# Fitting a nanobody to a helical patch on a Streptomyces protein

The surface covered by this nanobody (VHH) is a stretch of helix, with both hydrophobic and acidic side chains, and the loop that precedes it. It belongs to a DUF7848 domain-containing protein from Streptomyces.

Target sequence: MSGGYRFARFPLVRRSGPLVFRVQCEVCAEIGPQAETGDAAMMWAVLHLDDHPGRELFRELSSTPYRAEPHS

Starting nanobody: QVQLVESGGGSVQAGGSLRLSCAASGRTSSILLMAWFRQAPGKERENVAVIRISSGRTYYAESVKGRFTISRDNAKNTVYLQMNSLKPEDTAVYYCAAWFYDTGSGGRKPMAEYWGQGTQVTVSS

A model of the two together, with the target as the first chain:
């Protein structure tokens, strides 16, 4: 397995912007609404668990904003 | 659009009790959850207890289970945190928070949150 790979073309560039969060129930695959904090995103999981006893597995998702190579 | 007013913090010896209150006012009919969080110096803020407003169902952090009780006023969107058997490690600023879906622009919207100002709880041994 190689650290010899090269990426010969422009990459996507991390841009300024907020990190945002969602939570997915891993039992039913439903994804909660976007939230500006992990705490808020996790509150959907509490609601989901309360409404659906037994759906006890969750994954926090976060997303980072990117853009194509800058040009101004 | 929602205001949270906390009260009941203070100093107490280990083994003692305190009761925190959080009164919600404004557009409170949309609140889905209320919760208590705490933050000790140099640590990340952590959830302590949550109550689902519609059902009264509660959830607790393992570190406080059996010692703390979150409850609500039957007639108002006021929640309480009864803290018993307090330990020095419970020393923190305690925050009340409320969550709702923001429906102002139509369709399903992000969850939104309001936070109180925090109240200091200090437990001395």
């Amino acid at each position: 397995m190689s650290g010899g790979y090269r990426f010969a073309r422009f990459p996507l560039v991390r841009r300024s912007g907020p990190l945002v969060f969602r939570v997915q129930c891993e039992v039913c695959a439903e994804i909660g609404p976007q939230a500006e904090t992990g705490d808020a995103a996790m509150m959907w999981a509490v609601l989901h668990l309360d409404d659906h006893p037994g759906r006890e597995l969750f994954r926090e998702l976060s997303s980072t904003p990117y853009r194509a190579e800058p040009h101004s | 659009q929602v205001q949270l007013v906390e009260s009941g913090g203070g100093s107490v010896q280990a083994g003692g009790s305190l009761r925190l209150s959080c009164a919600a006012s404004g557009r409170t009919s949309s609140i889905l959850l209320m919760a208590w969080f705490r933050q000790a110096p140099g640590k990340e803020r952590e959830n302590v207890a949550v109550i689902r407003i519609s059902s009264g169902r509660t959830y607790y952090a393992e570190s406080v289970k059996g010692r703390f009780t979150i409850s609500r006023d039957n007639a108002k969107n006021t929640v309480y945190l009864q803290m018993n058997s307090l330990k020095p490690e419970d020393t923190a600023v305690y925050y009340c928070a409320a969550w709702f879906y923001d429906t102002g622009s139509g369709g399903r919207k992000p969850m939104a949150e309001y936070w109180g100002q925090g109240t200091q709880v200090t437990v001395s041994s």

Residues are numbered sequentially along each chain, not by an antibody scheme. All structures and effects on binding are computed predictions, not measurements. Each step makes substitutions in the working design, the best nanobody so far, and is judged against it.

## Step 1. L32H and R108G

This variant is predicted to behave as a compromised binder. In the starting design, CDR1 Leu32 rests on target Leu47, while CDR3 Arg108 only grazes target Pro33. The variant cannot be placed reliably, so its contacts are unknown. Polar histidine may suit Leu47 poorly, or glycine may loosen CDR3.

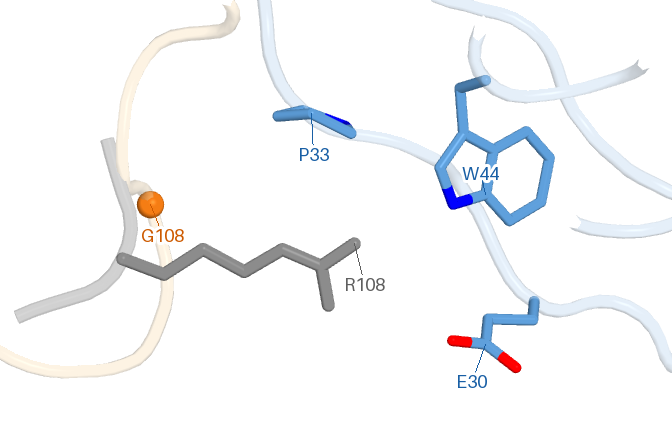
R108G, laid onto the earlier pose near target Glu30, Pro33 and Trp44, with the old side chain gray, the new orange and target residues blue. Throughout, dashed lines are the polar contacts of just the one model drawn; the text goes by what most predictions agree on, which may be fewer bonds.

## Step 2. R52W and Y59M

Relative to the working design, this pair weakens the predicted association. In CDR2, Arg52 lies against target Leu47 and forms salt bridges with Asp50 and Asp51, while the nanobody's Tyr59 touches target Val46 and hydrogen-bonds to Asp50. No dependable pose emerges. Neither replacement offers the aspartates a positive charge or hydroxyl, a plausible cost.

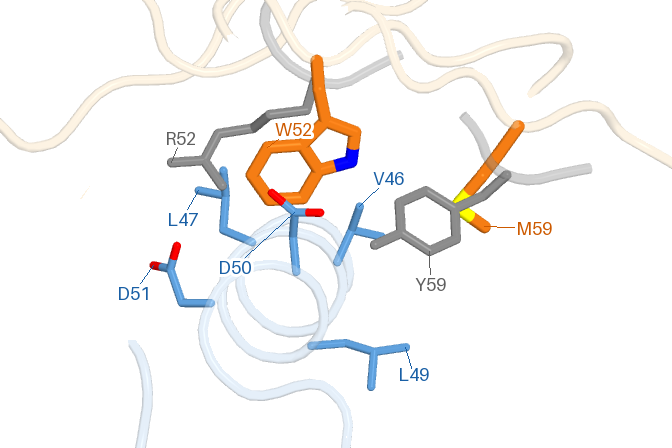
R52W and Y59M near target Val46, Leu47, Asp50 and Asp51.

## Step 3. R52I and P110Q

Following these substitutions, the target is expected to be bound better, and both are kept. Ile52 gives up the salt bridges but packs against target Leu47 and Asp50. The nanobody's Ser55 and Arg57 gain hydrogen bonds to that aspartate, the latter to its backbone, perhaps compensating.

In CDR3, Pro110 only brushed the target loop, whereas Gln110 rests on its Gln34, which also gains a hydrogen bond from the nanobody's Ser105 backbone. Either substitution could supply the benefit.

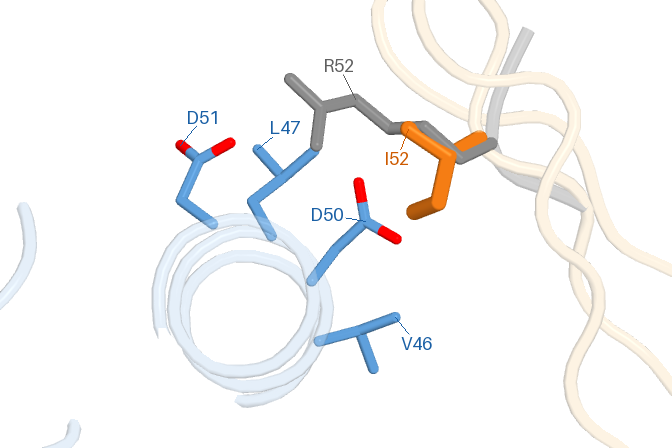
R52I near target Val46, Leu47, Asp50 and Asp51.

## Step 4. W99R and K109T

With these substitutions, predicted binding comes out far weaker. In CDR3, Trp99 covers target Ala40 and Met43, and Lys109 leans on target Pro33. The variant's position is uncertain. Placing charged arginine against a nonpolar patch is a likely penalty, although Thr109 may contribute.

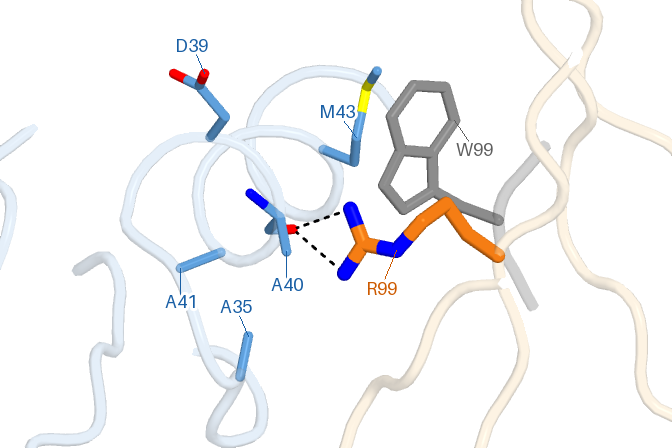
W99R near target Asp39, Ala40 and Met43.

## Step 5. L33F and Y59H

This variant is modelled as a severely compromised binder, with no trustworthy pose. CDR1 Leu33 normally sits among target Met43, Val46 and Leu47, where a rigid ring may fit badly. Histidine at 59 might also fail to reproduce tyrosine's contacts with target Val46 and Asp50.

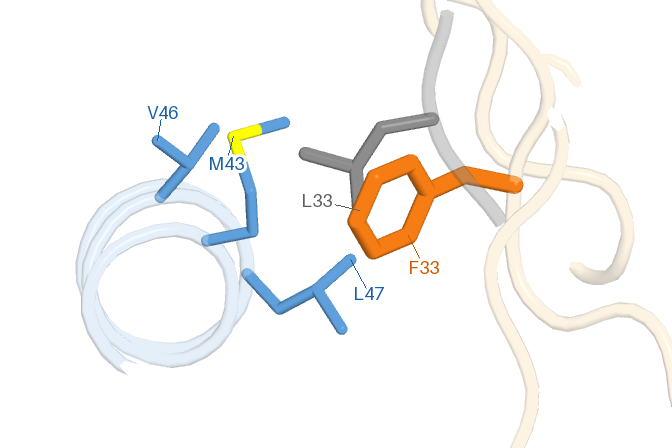
L33F near target Met43, Val46 and Leu47.

## Step 6. Y59F and W99I

This pair strengthens the predicted association and joins the working design. Phe59 loses tyrosine's hydrogen bond to target Asp50 but packs against Val46, Leu49 and Asp50, suggesting that the hydroxyl is dispensable. The smaller Ile99 still covers target Ala40 and Met43.

Nearby, the nanobody's Val50 reaches target Val46 as its Leu33 withdraws, and its Met111 shifts from target Ala40 toward the loop. The gain cannot be assigned to one substitution.

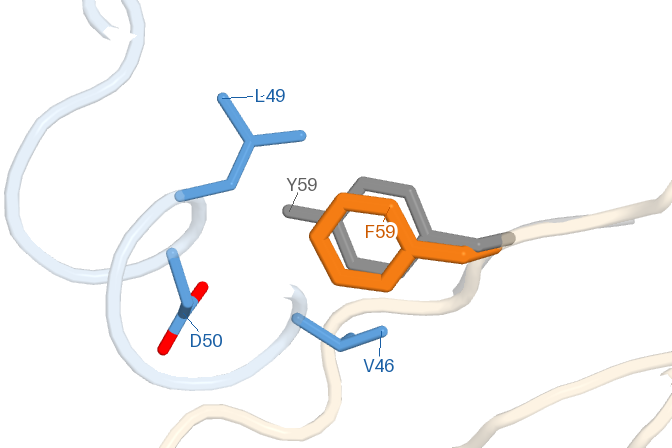
Y59F near target Val46, Leu49 and Asp50.

## Step 7. L33M and I52G

After these changes, the target is expected to be bound far worse. Leu33 had contacted target Met43 and Leu47, and Ile52 target Leu47 and Asp50. No convincing arrangement is found. Glycine removes a side chain while methionine exchanges branching for flexibility, so the packing around Leu47 may suffer twice.

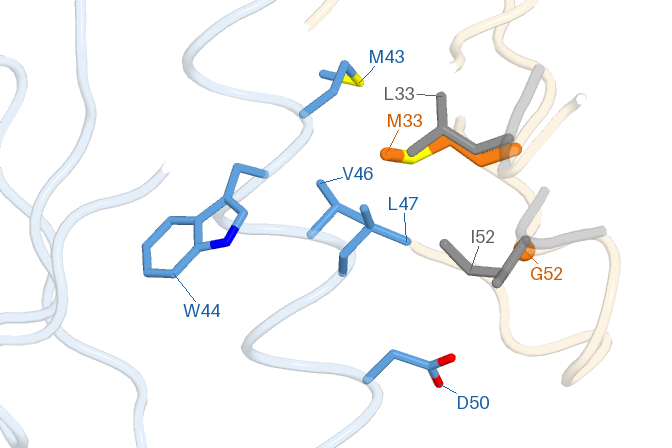
L33M and I52G near target Met43, Leu47 and Asp50.

## Step 8. I52R and I99F

With this pair, predicted binding comes out stronger, and both substitutions carry forward. Arg52 keeps isoleucine's contact with target Leu47 and restores the salt bridges to Asp50 and Asp51, although the nanobody's Ser55 loses its hydrogen bond. Phe99 covers target Ala40 and Met43, as Ile99 did, and the nanobody's Met111 now joins it there. Charge pairing, better nonpolar packing or both could explain the gain.

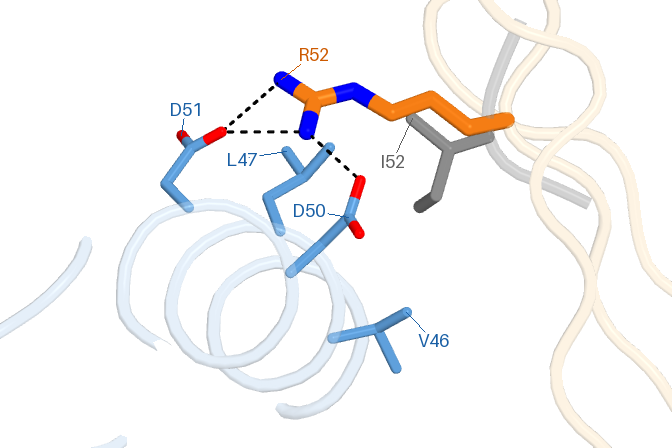
I52R near target Leu47, Asp50 and Asp51.

## Step 9. L33R and E113S

The variant is predicted to be a badly compromised binder and has no reliable placement. Arg33 introduces charge where leucine met the hydrophobic face of the target helix. In CDR3, Glu113 hydrogen-bonds to target Thr37 and packs against Thr37 and Ala40, and serine is probably too short to do the same.

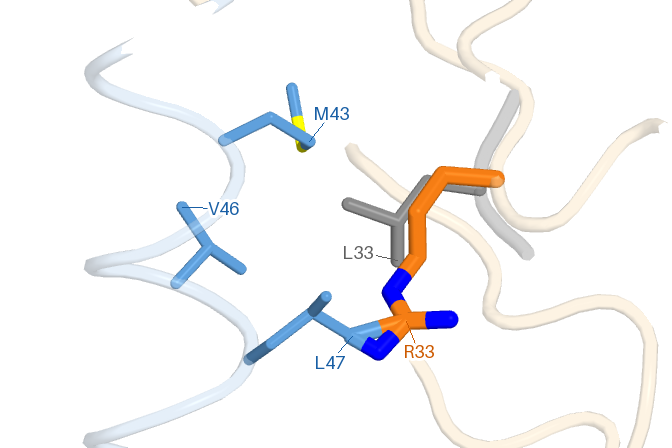
L33R near target Met43, Val46 and Leu47.

## Step 10. R52K and M111Y

These substitutions greatly weaken the modelled association, leaving the pose unresolved. Met111 in CDR3 nestles against target Ala40, Met43 and Trp44, and forms a backbone-to-backbone hydrogen bond with Gln34. A stiff tyrosine ring could disturb this fit. Lys52 retains the charge but may not span the target's aspartates as arginine does.

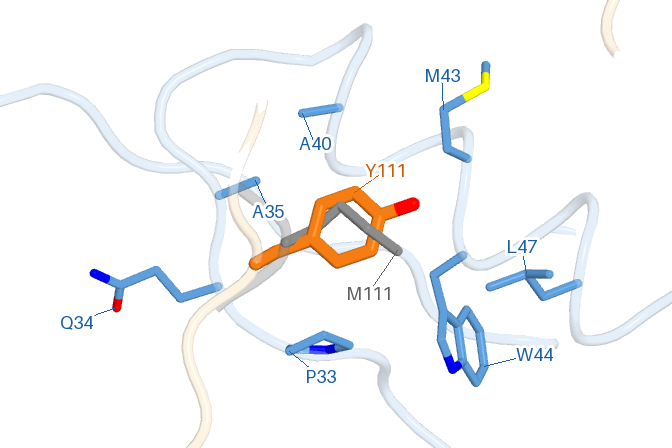
M111Y near target Gln34, Ala40, Met43 and Trp44.

## Step 11. F59L and F99W

Following this pair, the target is expected to be bound much worse. Leu59 keeps phenylalanine's contact with target Val46 but no longer reaches Asp50. Trp99 still covers target Ala40 and Met43. However, the nanobody's framework Arg45 loses a salt bridge to target Asp39, and its Glu113 loses packing against target Thr37 and Ala40. The larger ring may displace these neighbours.

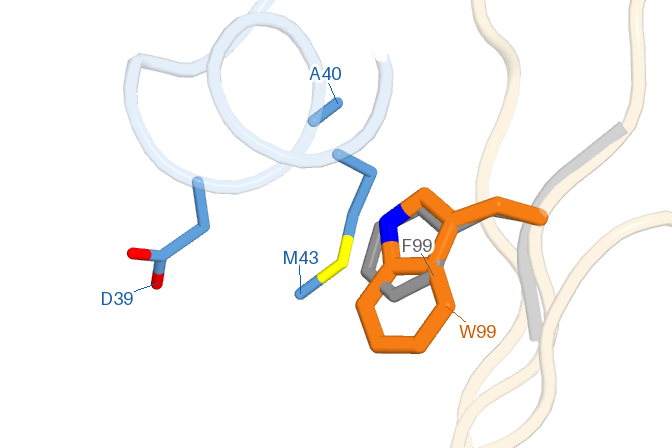
F99W near target Asp39, Ala40 and Met43.

## Step 12. V50T and S105A

With these substitutions, predicted binding comes out about equal, and the working design stands. CDR2 Val50 packs against target Met43, whereas Thr50 only skims Met43 and Val46. In CDR3, Ala105 makes a backbone hydrogen bond to target Gln34, which Ser105 scarcely met. The effects may be small or may cancel.

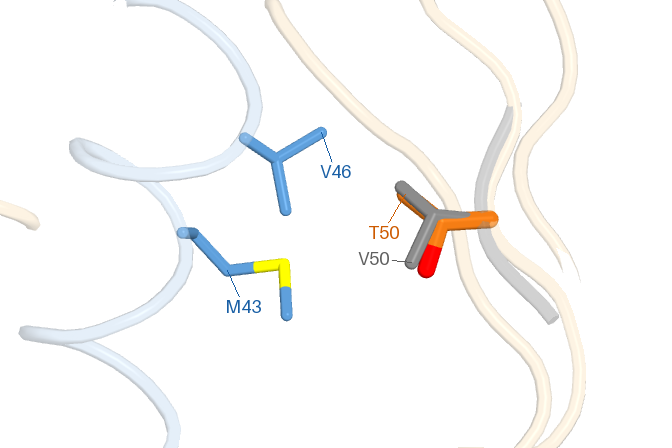
V50T near target Met43 and Val46.

## Step 13. V50L and Y101W

This variant is modelled as a poorer binder. Leu50 adds target Val46 to valine's contact with Met43, and CDR3 Trp101 adds target Leu47 to tyrosine's contact with Pro33. The contacts do not explain the decline, but they show that touching more of the target need not help.

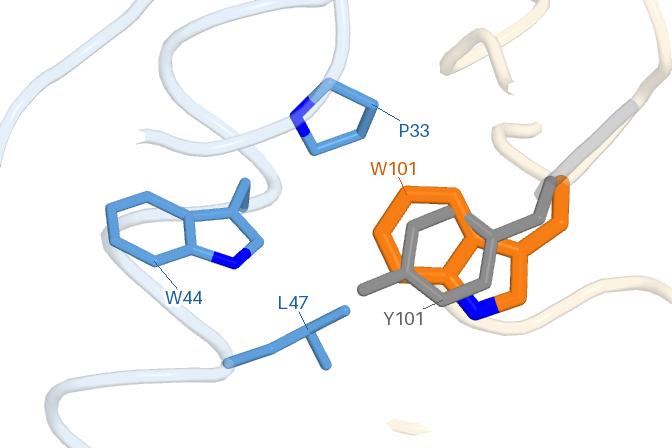
Y101W near target Pro33, Trp44 and Leu47.

## Step 14. L33N and R52Q

Relative to the working design, this pair sharply weakens the predicted association. Asn33 retains target Met43 but loses Val46 and Leu47. Gln52 packs along the helix and hydrogen-bonds to the backbone of target Val46, but forms no salt bridges. Since uncharged isoleucine was tolerated at 52, the lost hydrophobic packing at 33 may matter considerably.

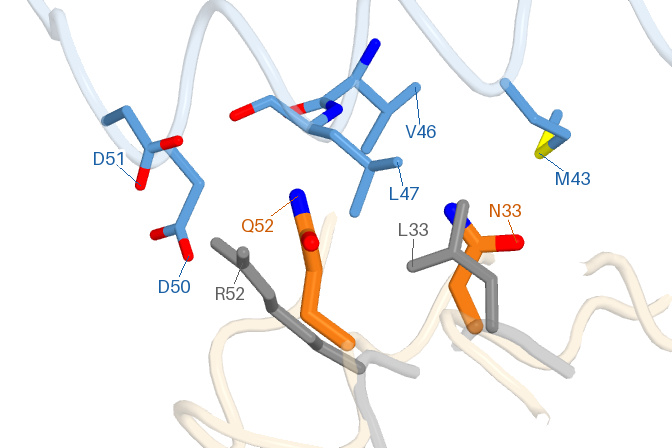
L33N and R52Q near target Met43, Val46, Leu47, Asp50 and Asp51.

## Step 15. F99W and R108L

After these substitutions, the target is expected to be bound worse. Trp99 preserves the contacts with target Ala40 and Met43. Leu108 still packs on target Gln34 and removes a positive charge from beside target Arg22, which should be harmless or helpful. Both this variant and that of step 11 carry Trp99, suggesting, without proving, that phenylalanine fits better.

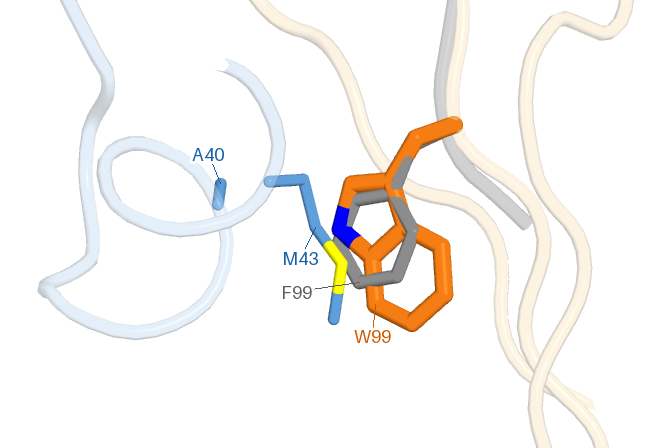
F99W near target Ala40 and Met43.

## Step 16. V50S and R108K

With this pair, computed binding is about unchanged, and neither substitution is adopted. Ser50 loses valine's contact with target Met43, and Lys108 only brushes target Gln34, where arginine packed. As in step 12, the contact made by the nanobody's position 50 appears expendable.

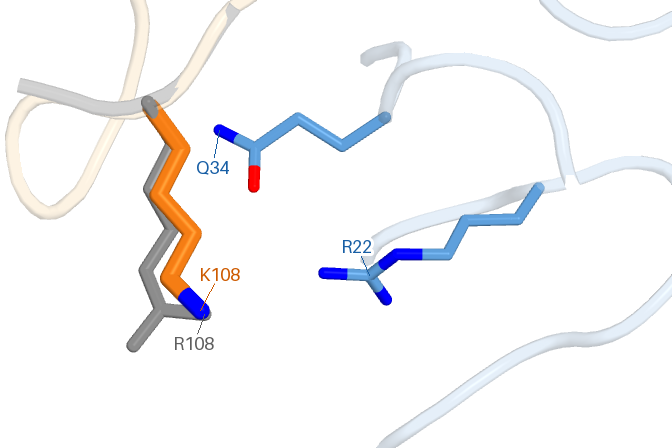
R108K near target Arg22 and Gln34.

## Step 17. L33D and R108G

This variant is predicted to behave as a greatly compromised binder. Asp33 still touches target Met43 and Leu47 but loses Val46, and burying a carboxylate there is probably costly. Gly108 gives up arginine's contact with target Gln34 and may add to the loss.

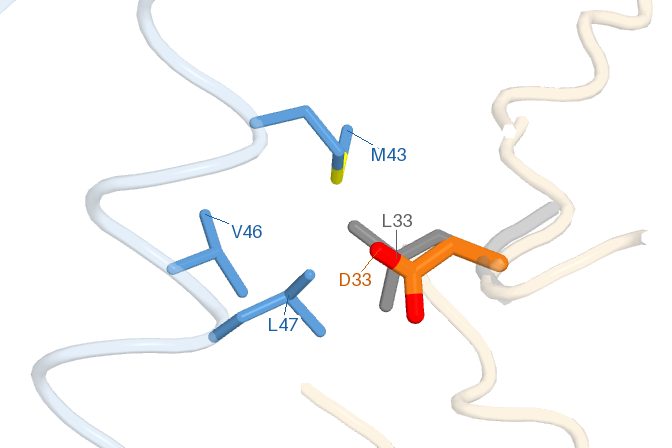
L33D near target Met43, Val46 and Leu47.

## Step 18. F59W and F99L

These substitutions weaken the predicted association. Trp59 meets target Val46 and Asp50, and Leu99 meets target Ala40 and Met43, just as the phenylalanines did. The nanobody's Met111 loses target Met43, while its Tyr101 gains target Trp44. A subtly poorer fit is possible, but the contacts give no clear cause.

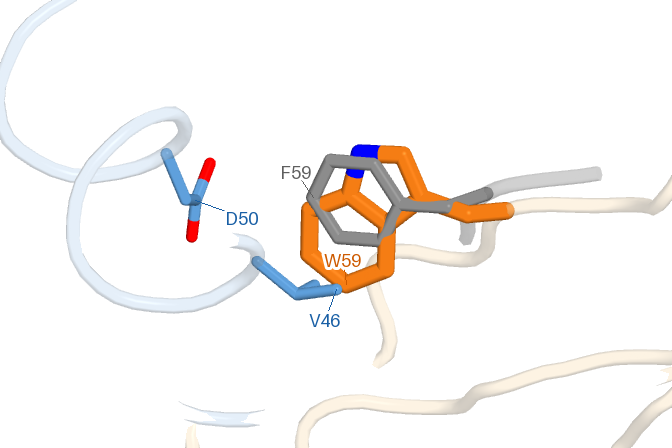
F59W near target Val46 and Asp50.

## Step 19. L32F and R108E

Following this pair, the target is expected to be bound worse. Phe32 rests on target Leu47, as leucine did. Glu108 removes the like-charge pairing with target Arg22 and adds a hydrogen bond to Gln34. These apparently favorable contacts leave the decline unexplained.

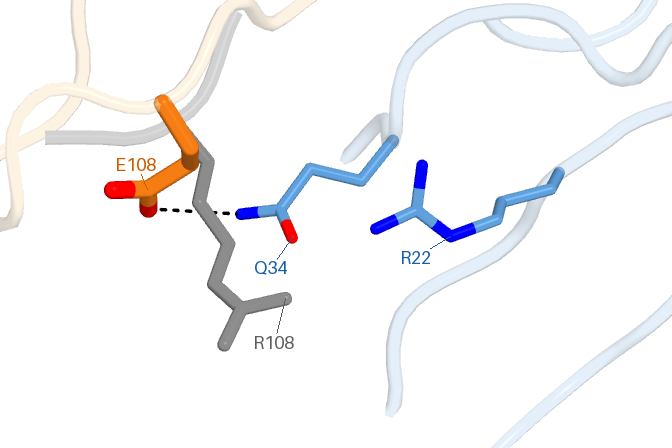
R108E near target Arg22 and Gln34.

## The resulting design

The best design is that of step 8, which differs from the start by Y59F, W99F and P110Q. It is predicted to bind far better than the starting nanobody, with a confidently modelled interface.

Final nanobody: QVQLVESGGGSVQAGGSLRLSCAASGRTSSILLMAWFRQAPGKERENVAVIRISSGRTFYAESVKGRFTISRDNAKNTVYLQMNSLKPEDTAVYYCAAFFYDTGSGGRKQMAEYWGQGTQVTVSS

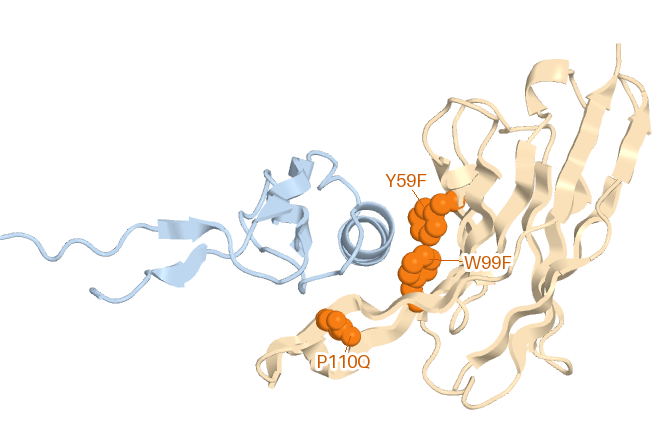
The final complex, with the target pale blue, the nanobody pale orange and side chains that differ from the start as orange spheres.

## What this target wants

Because substitutions came in pairs, preferences at single positions are inferences. The predictions favor a closely fitted hydrophobic centre on the nanobody: Leu33 against target Met43, Val46 and Leu47, Leu32 beside Leu47, and Phe99 with flexible Met111 over target Ala40 and Met43. Phe59 supplies a medium-sized ring beside target Val46 and Asp50.

Around this centre, they favor polar partners. The nanobody's Arg52 and Arg57 meet the target's Asp50/Asp51 patch, although isoleucine can serve at 52. Its Arg45 pairs with target Asp39, Glu113 with target Thr37, and Gln110 with target Gln34. Nanobody position 50 tolerates small polar residues.

The predictions argue most consistently against replacing Leu33, since every variant doing so fares far worse. They also discourage charge at 99, bulky rings at 111, and enlarging either Phe59 or Phe99 to tryptophan.